Changes to a minibinder against an XRE-family transcriptional regulator

The target is a transcriptional regulator from Eubacteriales that contains an XRE-family HTH domain.

Target sequence: MKMNKVMFGKRLKETRKLRNITSNKLAELCEIEPSFVRQIESAAKYPSIPVFVKLCNALGVSPEYLLKDSLKEIDEPDNLKSLYNKLKNLSPNEIELAKDIVEDILKHRQRDL

Starting minibinder sequence: MSRAERLNELLDEVQDLYYFVQLARQRGDPARARRNLEEALRVAREALEVDPSNSYAKMVVAEYERMLS

Co-folded model of the target and the binder:
């Protein structure tokens, strides 16, 4: 528990700073006190699930990203792992193209079946 | 530097120092935890001098003083 709280707080603060968002602004977006944001980031407290969801939405990140250091590695096929690693390095424009391609594959799969 | 910007820098430093207190405790290094806590308290008191009404600064000064007493 303490190890997870420490890494969660660090990752939250780093993410907020990368977005150029102040503690006050994040607190406003999440409808919580600015002091609570600082307590979470310093690992003094954990957020409730509703607050955690608000943090993810305010920062535009997935729950998995913020919990990365708390989650066990998922065993995946090598080709799927390789694809994921390639996708995470794509630019925004390339991500949109990849999404369109995947959607087209799924449509053709559905029709052919 | 504005008063608000200076306050935010001091509060950020308090957060970072307390993060390192927690990390030192996790690693079983109480001497380092105490040193970081003493520094965190010093910086928190400076933050409280800049803005005596800041709720985070008031809270952590009281809490860290209790931890060190």
């Amino acid at each position: 528990m303490k190890m997870n709280k420490v890494m969660f707080g660090k990752r939250l603060k780093e993410t907020r700073k990368l977005r150029n968002i102040t503690s006050n602004k994040l607190a406003e977006l999440c409808e919580i006190e600015p002091s609570f944001v600082r307590q979470i980031e310093s690992a003094a407290k954990y957020p409730s699930i509703p607050v955690f969801v608000k943090l993810c939405n305010a920062l535009g990140v997935s729950p998995e990203y913020l919990l990365k250091d708390s989650l066990k590695e998922i065993d995946e096929p090598d080709n799927l792992k390789s694809l994921y690693n390639k996708l995470k390095n794509l630019s925004p424009n390339e991500i949109e193209l990849a999404k369109d391609i995947v959607e087209d594959i799924l449509k053709h799969r559905q029709r052919d079946l | 530097m504005s008063r608000a910007e200076r306050l935010n820098e001091l509060l950020d430093e308090v957060q970072d120092l307390y993060y390192f207190v927690q990390l030192a405790r996790q690693r079983g290094d109480p001497a380092r935890a105490r040193r970081n806590l003493e520094e965190a308290l010093r910086v928190a008191r400076e933050a409280l001098e800049v803005d005596p009404s800041n709720s985070y600064a008031k809270m952590v000064v009281a809490e860290y003083e209790r931890m060190l007493s």

All structures and binding effects described here come from computation, and none has been measured.

Mutant 1. When glutamine 15 to aspartate, tyrosine 19 to methionine, glutamine 26 to alanine and methionine 59 to glutamate are introduced into the starting binder, predicted binding is essentially unchanged. Neither sequence can be placed reliably on the target, so there are no contacts to compare. The starting sequence remains the working design.

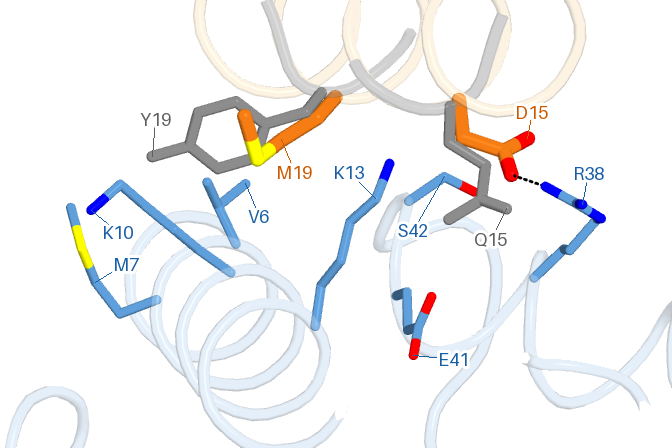
Glutamine 15 to aspartate and tyrosine 19 to methionine near target Val6, Lys10, Arg38 and Glu41, with old side chains gray, new ones orange and target residues blue. Here and below, any dashes link polar atoms that lie close in one sampled model; the description keeps to bonds found in a majority of the models.

Mutant 2. Tyrosine 18 to arginine, modelled against the target, gives a loss in affinity. An aromatic ring on helix 1 gives way to a positive charge, but the binder's placement is uncertain both before and after, so contacts cannot explain the loss. Tyr18 stays.

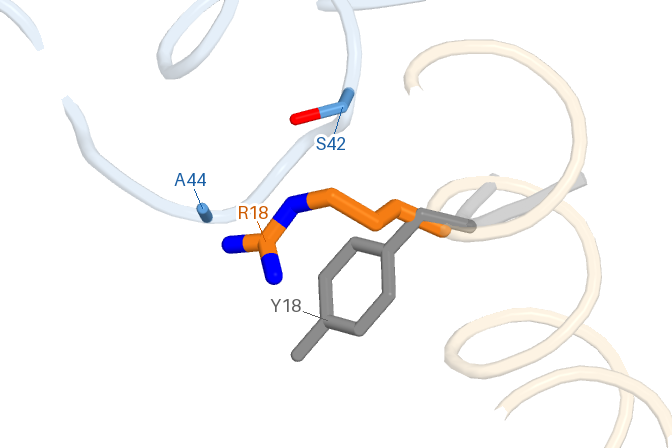
Tyrosine 18 to arginine, with target Ser42 and Ala44.

Mutant 3. The consequence of aspartate 12 to glutamate is stronger predicted binding. The binder now settles into a defined position, where Glu12 on helix 1 forms salt bridges with target Arg16 and Lys17. The charge is the same, so the extra methylene may help the carboxylate reach this basic patch in the present sequence. This mutant becomes the working design.

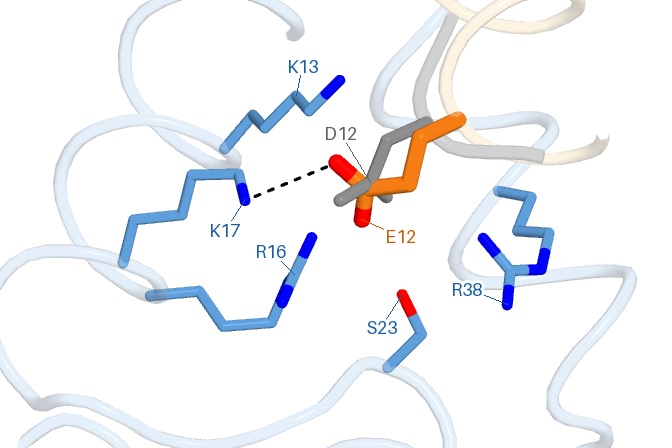
Aspartate 12 to glutamate, with target Lys13, Arg16 and Lys17.

Mutant 4. Here aspartate 16 to glutamate, tyrosine 18 to leucine, tyrosine 19 to phenylalanine and leucine 23 to phenylalanine lower computed binding sharply. In the working design, Asp16 pairs with target Lys13, Tyr18 rests on target Ser42 and Ala44, Tyr19 lies against target Val6 and Lys10, and Leu23 also meets that valine. The mutant has no dependable placement, and no single change can be blamed. All are dropped.

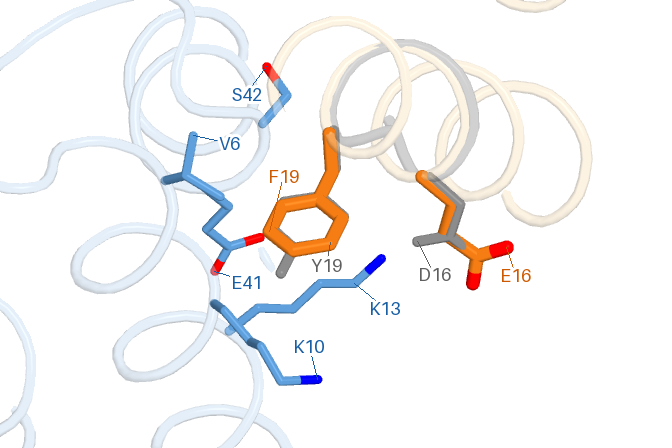
Tyrosine 19 to phenylalanine and aspartate 16 to glutamate, overlaid on the working design's pose near target Val6, Lys10 and Lys13.

Mutant 5. Predicted affinity after leucine 11 to glutamate, glutamine 15 to tyrosine, tyrosine 18 to serine and tyrosine 19 to phenylalanine stands far below that of the working design. Beforehand, binder Leu11 leans on target Arg38, and binder Gln15 hydrogen bonds to target Arg38 and Glu41. With these and both tyrosines replaced, no clear binding mode remains, perhaps because so much of the contact face changes at once. Nothing is kept.

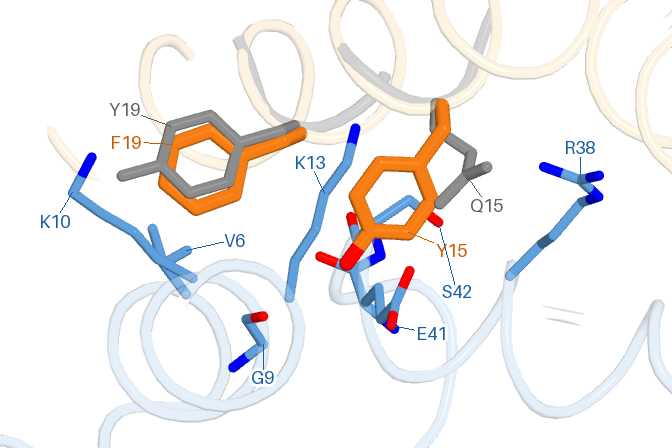
Glutamine 15 to tyrosine and tyrosine 19 to phenylalanine, overlaid on the working design's pose near target Val6, Lys10, Arg38 and Glu41.

Mutant 6. Against this target, glutamine 15 to lysine, tyrosine 19 to arginine, tyrosine 56 to phenylalanine and methionine 59 to valine are predicted to be strongly unfavorable. On helix 3 of the working design, Tyr56 touches target Ser35 and Arg38, and Met59 touches target Gln39. The mutant cannot be positioned reliably and is dropped. Its new positive charges would sit near target Arg38 and Lys10, so repulsion is plausible, though the changes are not separated.

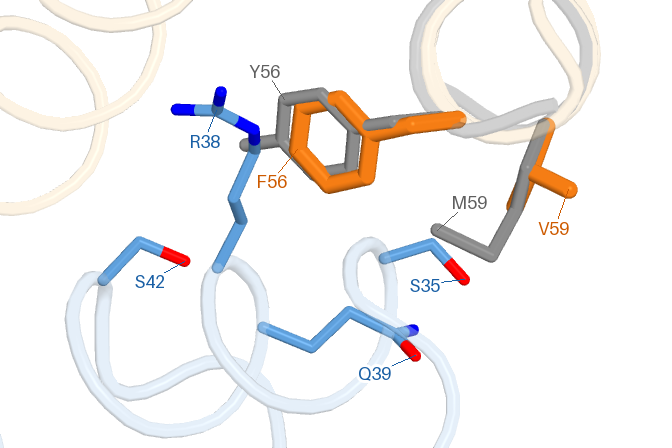
Tyrosine 56 to phenylalanine and methionine 59 to valine, overlaid on the working design's pose near target Ser35, Arg38 and Gln39.

Mutant 7. When glutamine 15 to valine is introduced into the working design, predicted binding improves. Gln15 hydrogen bonds to target Arg38 and Glu41, whereas Val15 nestles among target Lys13, Arg38, Glu41 and Ser42. Binder Asn8 also loses its hydrogen bond to Arg38. Charged side chains have nonpolar stems, and a compact hydrophobic group between them seems to be worth more than the lost bonds. Val15 is carried forward.

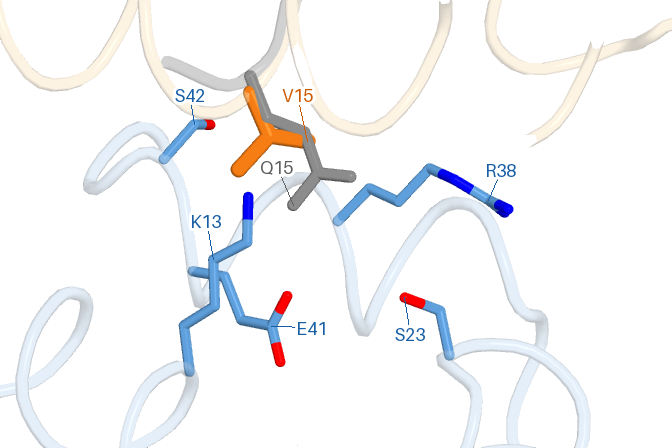
Glutamine 15 to valine, with target Lys13, Arg38, Glu41 and Ser42.

Mutant 8. Tyrosine 19 to tryptophan, modelled against the target, gives a gain in affinity. Trp19 keeps the contacts with target Val6 and Lys10, extends to Ser42 and hydrogen bonds to the Val6 backbone. The broader ring and its NH donor probably both help. On helix 3, Tyr56 gains contact with target Gln39 and a hydrogen bond to target Ser42, while Met59 reaches target Ala44. Trp19 joins the working design.

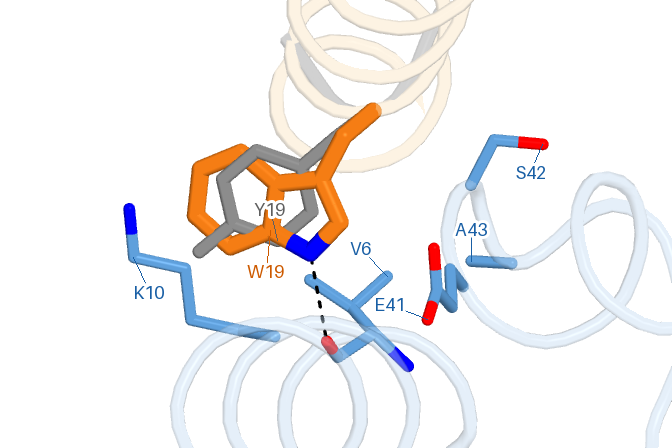
Tyrosine 19 to tryptophan, with target Val6, Lys10 and Ser42.

Mutant 9. The consequence of leucine 11 to tyrosine, glutamine 22 to arginine, leucine 23 to glutamine and glutamine 26 to phenylalanine is much weaker predicted binding. Before the changes, Leu11 meets target Arg38, Gln22 hydrogen bonds to the backbone of target Ala43, and Leu23 and Gln26 both touch target Val6. Afterward the placement is too uncertain to show which change matters. The working design stands.

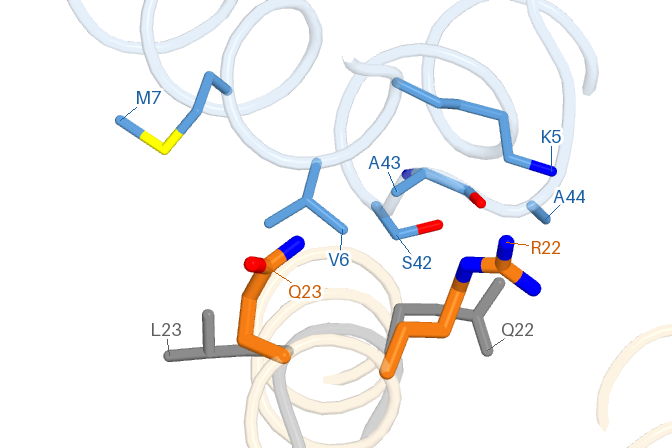
Glutamine 22 to arginine and leucine 23 to glutamine, overlaid on the working design's pose near target Val6, Ser42 and Ala43.

Mutant 10. Here glutamate 12 to aspartate, tyrosine 18 to valine, phenylalanine 20 to tyrosine and glutamine 22 to asparagine raise computed binding. Asp12 keeps the salt bridges that Glu12 by now makes with target Lys13, Arg16 and Lys17, so the longer acid no longer appears necessary. Val18 touches target Ser42 but leaves Ala44, and position 20 has no consistent target contact either way. Asn22 retains the hydrogen bond to the target Ala43 backbone and adds one to the Ser42 backbone. Helix 3 gives up hydrogen bonds from Ser55 to target Ser35 and from Tyr56 to target Ser42, along with the contact of Met59 with target Ala44. The new backbone bond may contribute, but the gain belongs to the set, and all four changes are kept.

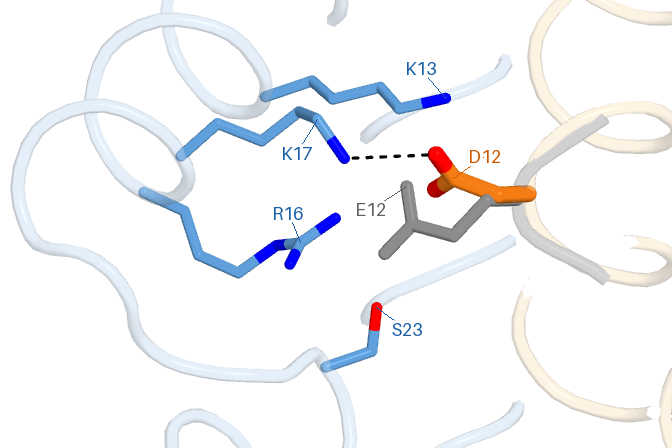
Glutamate 12 to aspartate, with target Lys13, Arg16 and Lys17.

Mutant 11. Predicted affinity after methionine 59 to glutamine stands about level with that of the working design. Met59 rests against target Gln39, and Gln59 hydrogen bonds to it instead. The two kinds of contact appear to be of similar value here, and Met59 stays.

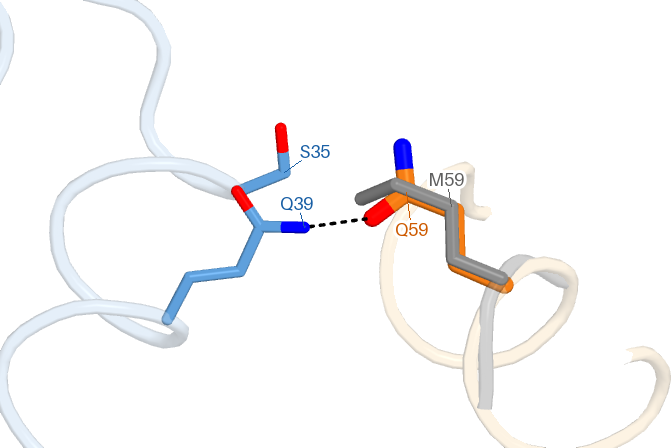
Methionine 59 to glutamine, with target Ser35 and Gln39.

Mutant 12. Against this target, asparagine 8 to lysine is predicted to be unfavorable. Asn8 only grazes target Arg38, and Lys8 only grazes target Thr22, but binder Asp12 loses its salt bridge to target Arg16. A positive charge one helical turn from Asp12 may compete for that acid or be repelled by the target's basic patch. Asn8 stays.

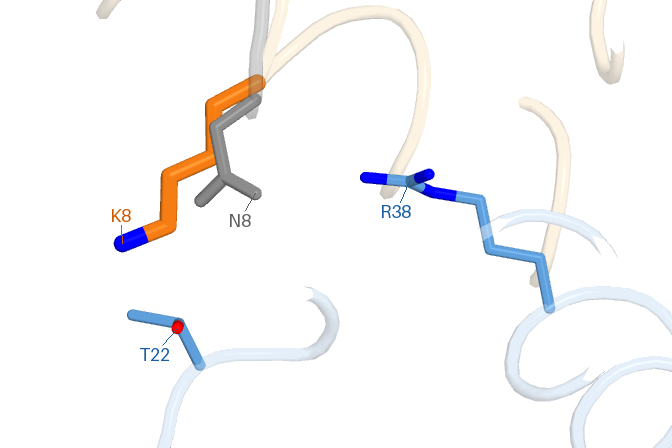
Asparagine 8 to lysine, with target Thr22 and Arg38.

Mutant 13. When leucine 11 to alanine is introduced into the working design, predicted binding weakens. Both side chains touch target Arg38, but a lone methyl group presumably covers less of the arginine's long stem than leucine does. Leu11 is retained.

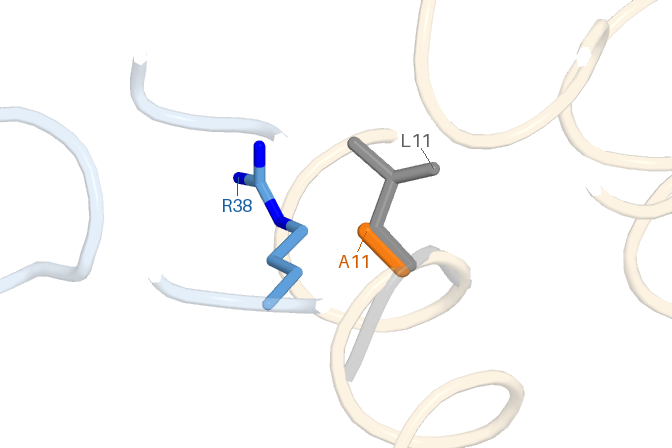
Leucine 11 to alanine, with target Arg38.

Mutant 14. Serine 55 to valine, modelled against the target, gives a loss in affinity. Ser55 on helix 3 just brushes target Ser35, and Val55 makes fuller contact with it. However, binder Asn22 loses both its packing and its backbone hydrogen bond at target Ala43. The added bulk may tilt the binder away from that loop. Ser55 stays.

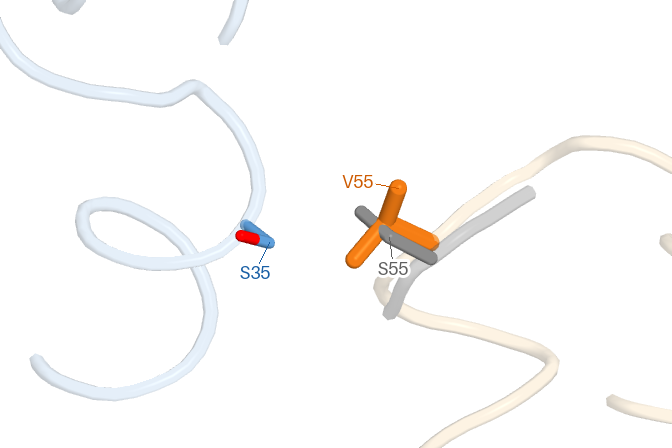
Serine 55 to valine, with target Ser35.

Mutant 15. The consequence of valine 15 to serine, tryptophan 19 to tyrosine, leucine 23 to glutamine and glutamine 26 to phenylalanine is greatly weakened predicted binding. The set replaces the valine lodged between target Lys13 and Arg38 and the side chains around target Val6, leaving no trustworthy placement. Lost nonpolar packing is a likely cause, though each change's share is unknown. The mutant is dropped.

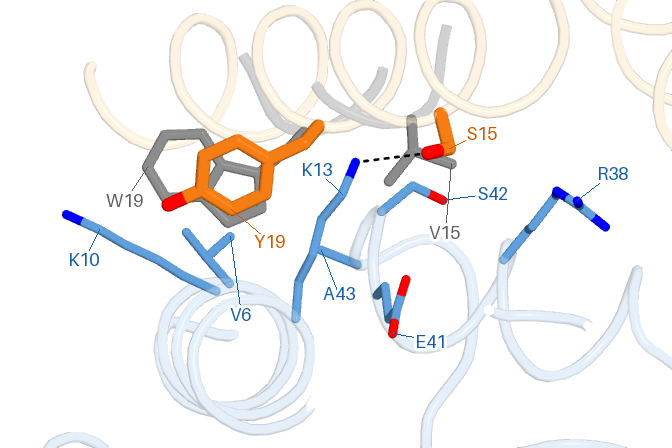
Tryptophan 19 to tyrosine and valine 15 to serine, with target Val6, Lys10, Lys13 and Arg38.

Mutant 16. Here methionine 59 to tyrosine keeps computed binding roughly steady. Tyr59 lies against target Gln39 as Met59 does, and binder Tyr56 regains its hydrogen bond to target Ser42 without evident benefit. Position 59 seems to accept quite different side chains. The working design keeps Met59.

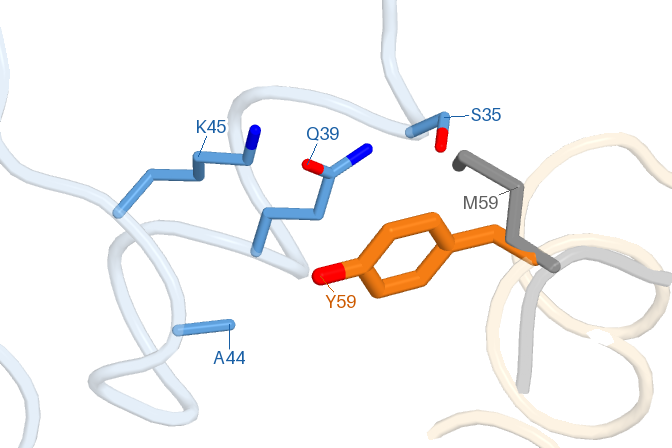
Methionine 59 to tyrosine, with target Ser35, Gln39, Ala44 and Lys45.

Mutant 17. Predicted affinity after leucine 23 to alanine is about level with that of the working design. Ala23 still touches target Val6, and the hydrogen bond from binder Tyr56 to target Ser42 appears again. Leucine's bulk may be dispensable because binder Trp19 and Gln26 also cover that valine. Leu23 stays.

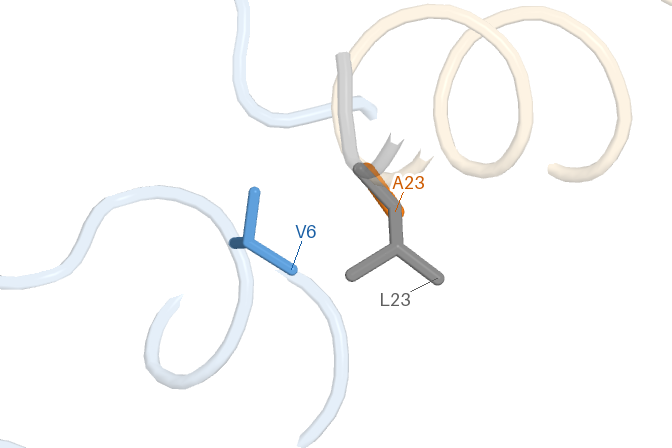
Leucine 23 to alanine, with target Val6.

Mutant 18. Against this target, leucine 11 to arginine is predicted to be strongly unfavorable. Where Leu11 offers target Arg38 a nonpolar surface, Arg11 brings a second positive charge close to it. Repulsion would explain why the loss exceeds that with alanine, even though binder Tyr56 gains its hydrogen bond to target Ser42. The change is dropped.

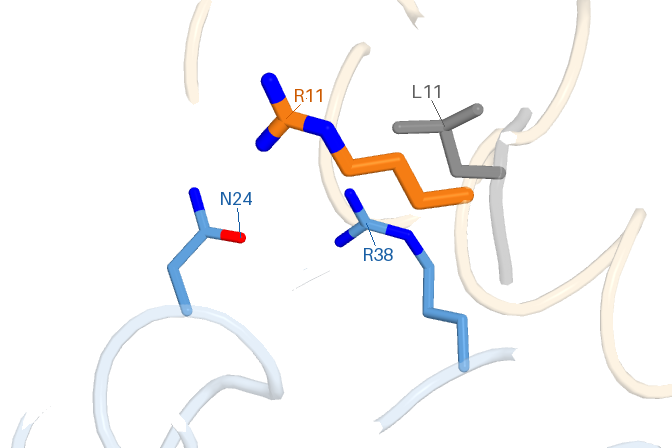
Leucine 11 to arginine, with target Asn24 and Arg38.

Mutant 19. When tryptophan 19 to tyrosine is introduced into the working design, predicted binding weakens. Tyr19 meets target Val6, Lys10 and Ser42 just as Trp19 does, but lacks the hydrogen bond to the Val6 backbone. Together with mutant 8, this suggests that the indole NH matters, perhaps along with the larger ring. Trp19 stays.

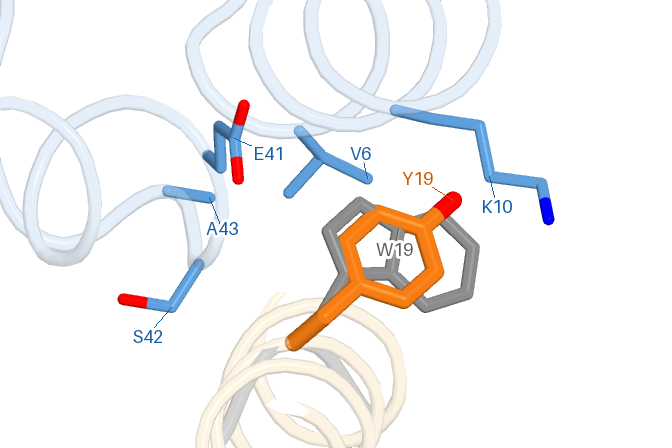
Tryptophan 19 to tyrosine, with target Val6, Lys10 and Ser42.

The best design overall is mutant 10, which has a confidently modelled interface and is predicted to bind far better than the start. It carries glutamine 15 to valine, tyrosine 18 to valine, tyrosine 19 to tryptophan, phenylalanine 20 to tyrosine and glutamine 22 to asparagine, with position 12 back at its original aspartate.

Final sequence: MSRAERLNELLDEVVDLVWYVNLARQRGDPARARRNLEEALRVAREALEVDPSNSYAKMVVAEYERMLS

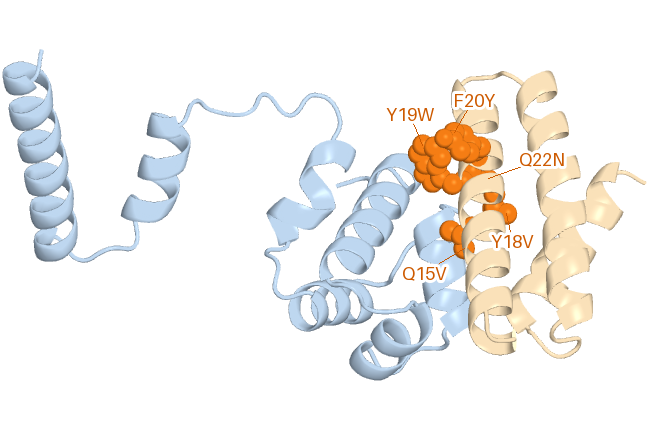
The whole final complex, with the target pale blue, the binder pale orange and side chains that differ from the start as orange spheres.

The predictions favor a binder whose first helix carries most of the interface. Acids at binder positions 12 and 16 face the target's basic patch of Lys13, Arg16 and Lys17, with the preferred length at 12 apparently depending on the surrounding sequence. Position 11 favors leucine against target Arg38, position 15 a compact valine among the target's charged side chains, and position 19 a tryptophan that both covers target Val6 and bonds to its backbone. Binder Val18 and Asn22 suit the stretch at target Ser42 and Ala43, though they are supported only as part of a set. On helix 3, Tyr56 lies across target Ser35, Arg38 and Gln39. Binder position 23 tolerates alanine, and 59 tolerates glutamine or tyrosine.

The predictions disfavor new positive charge on the contact face of helix 1, as single changes at 8, 11 and 18 show. They also weigh against trimming Leu11 to alanine, returning Trp19 to tyrosine and enlarging Ser55 to valine.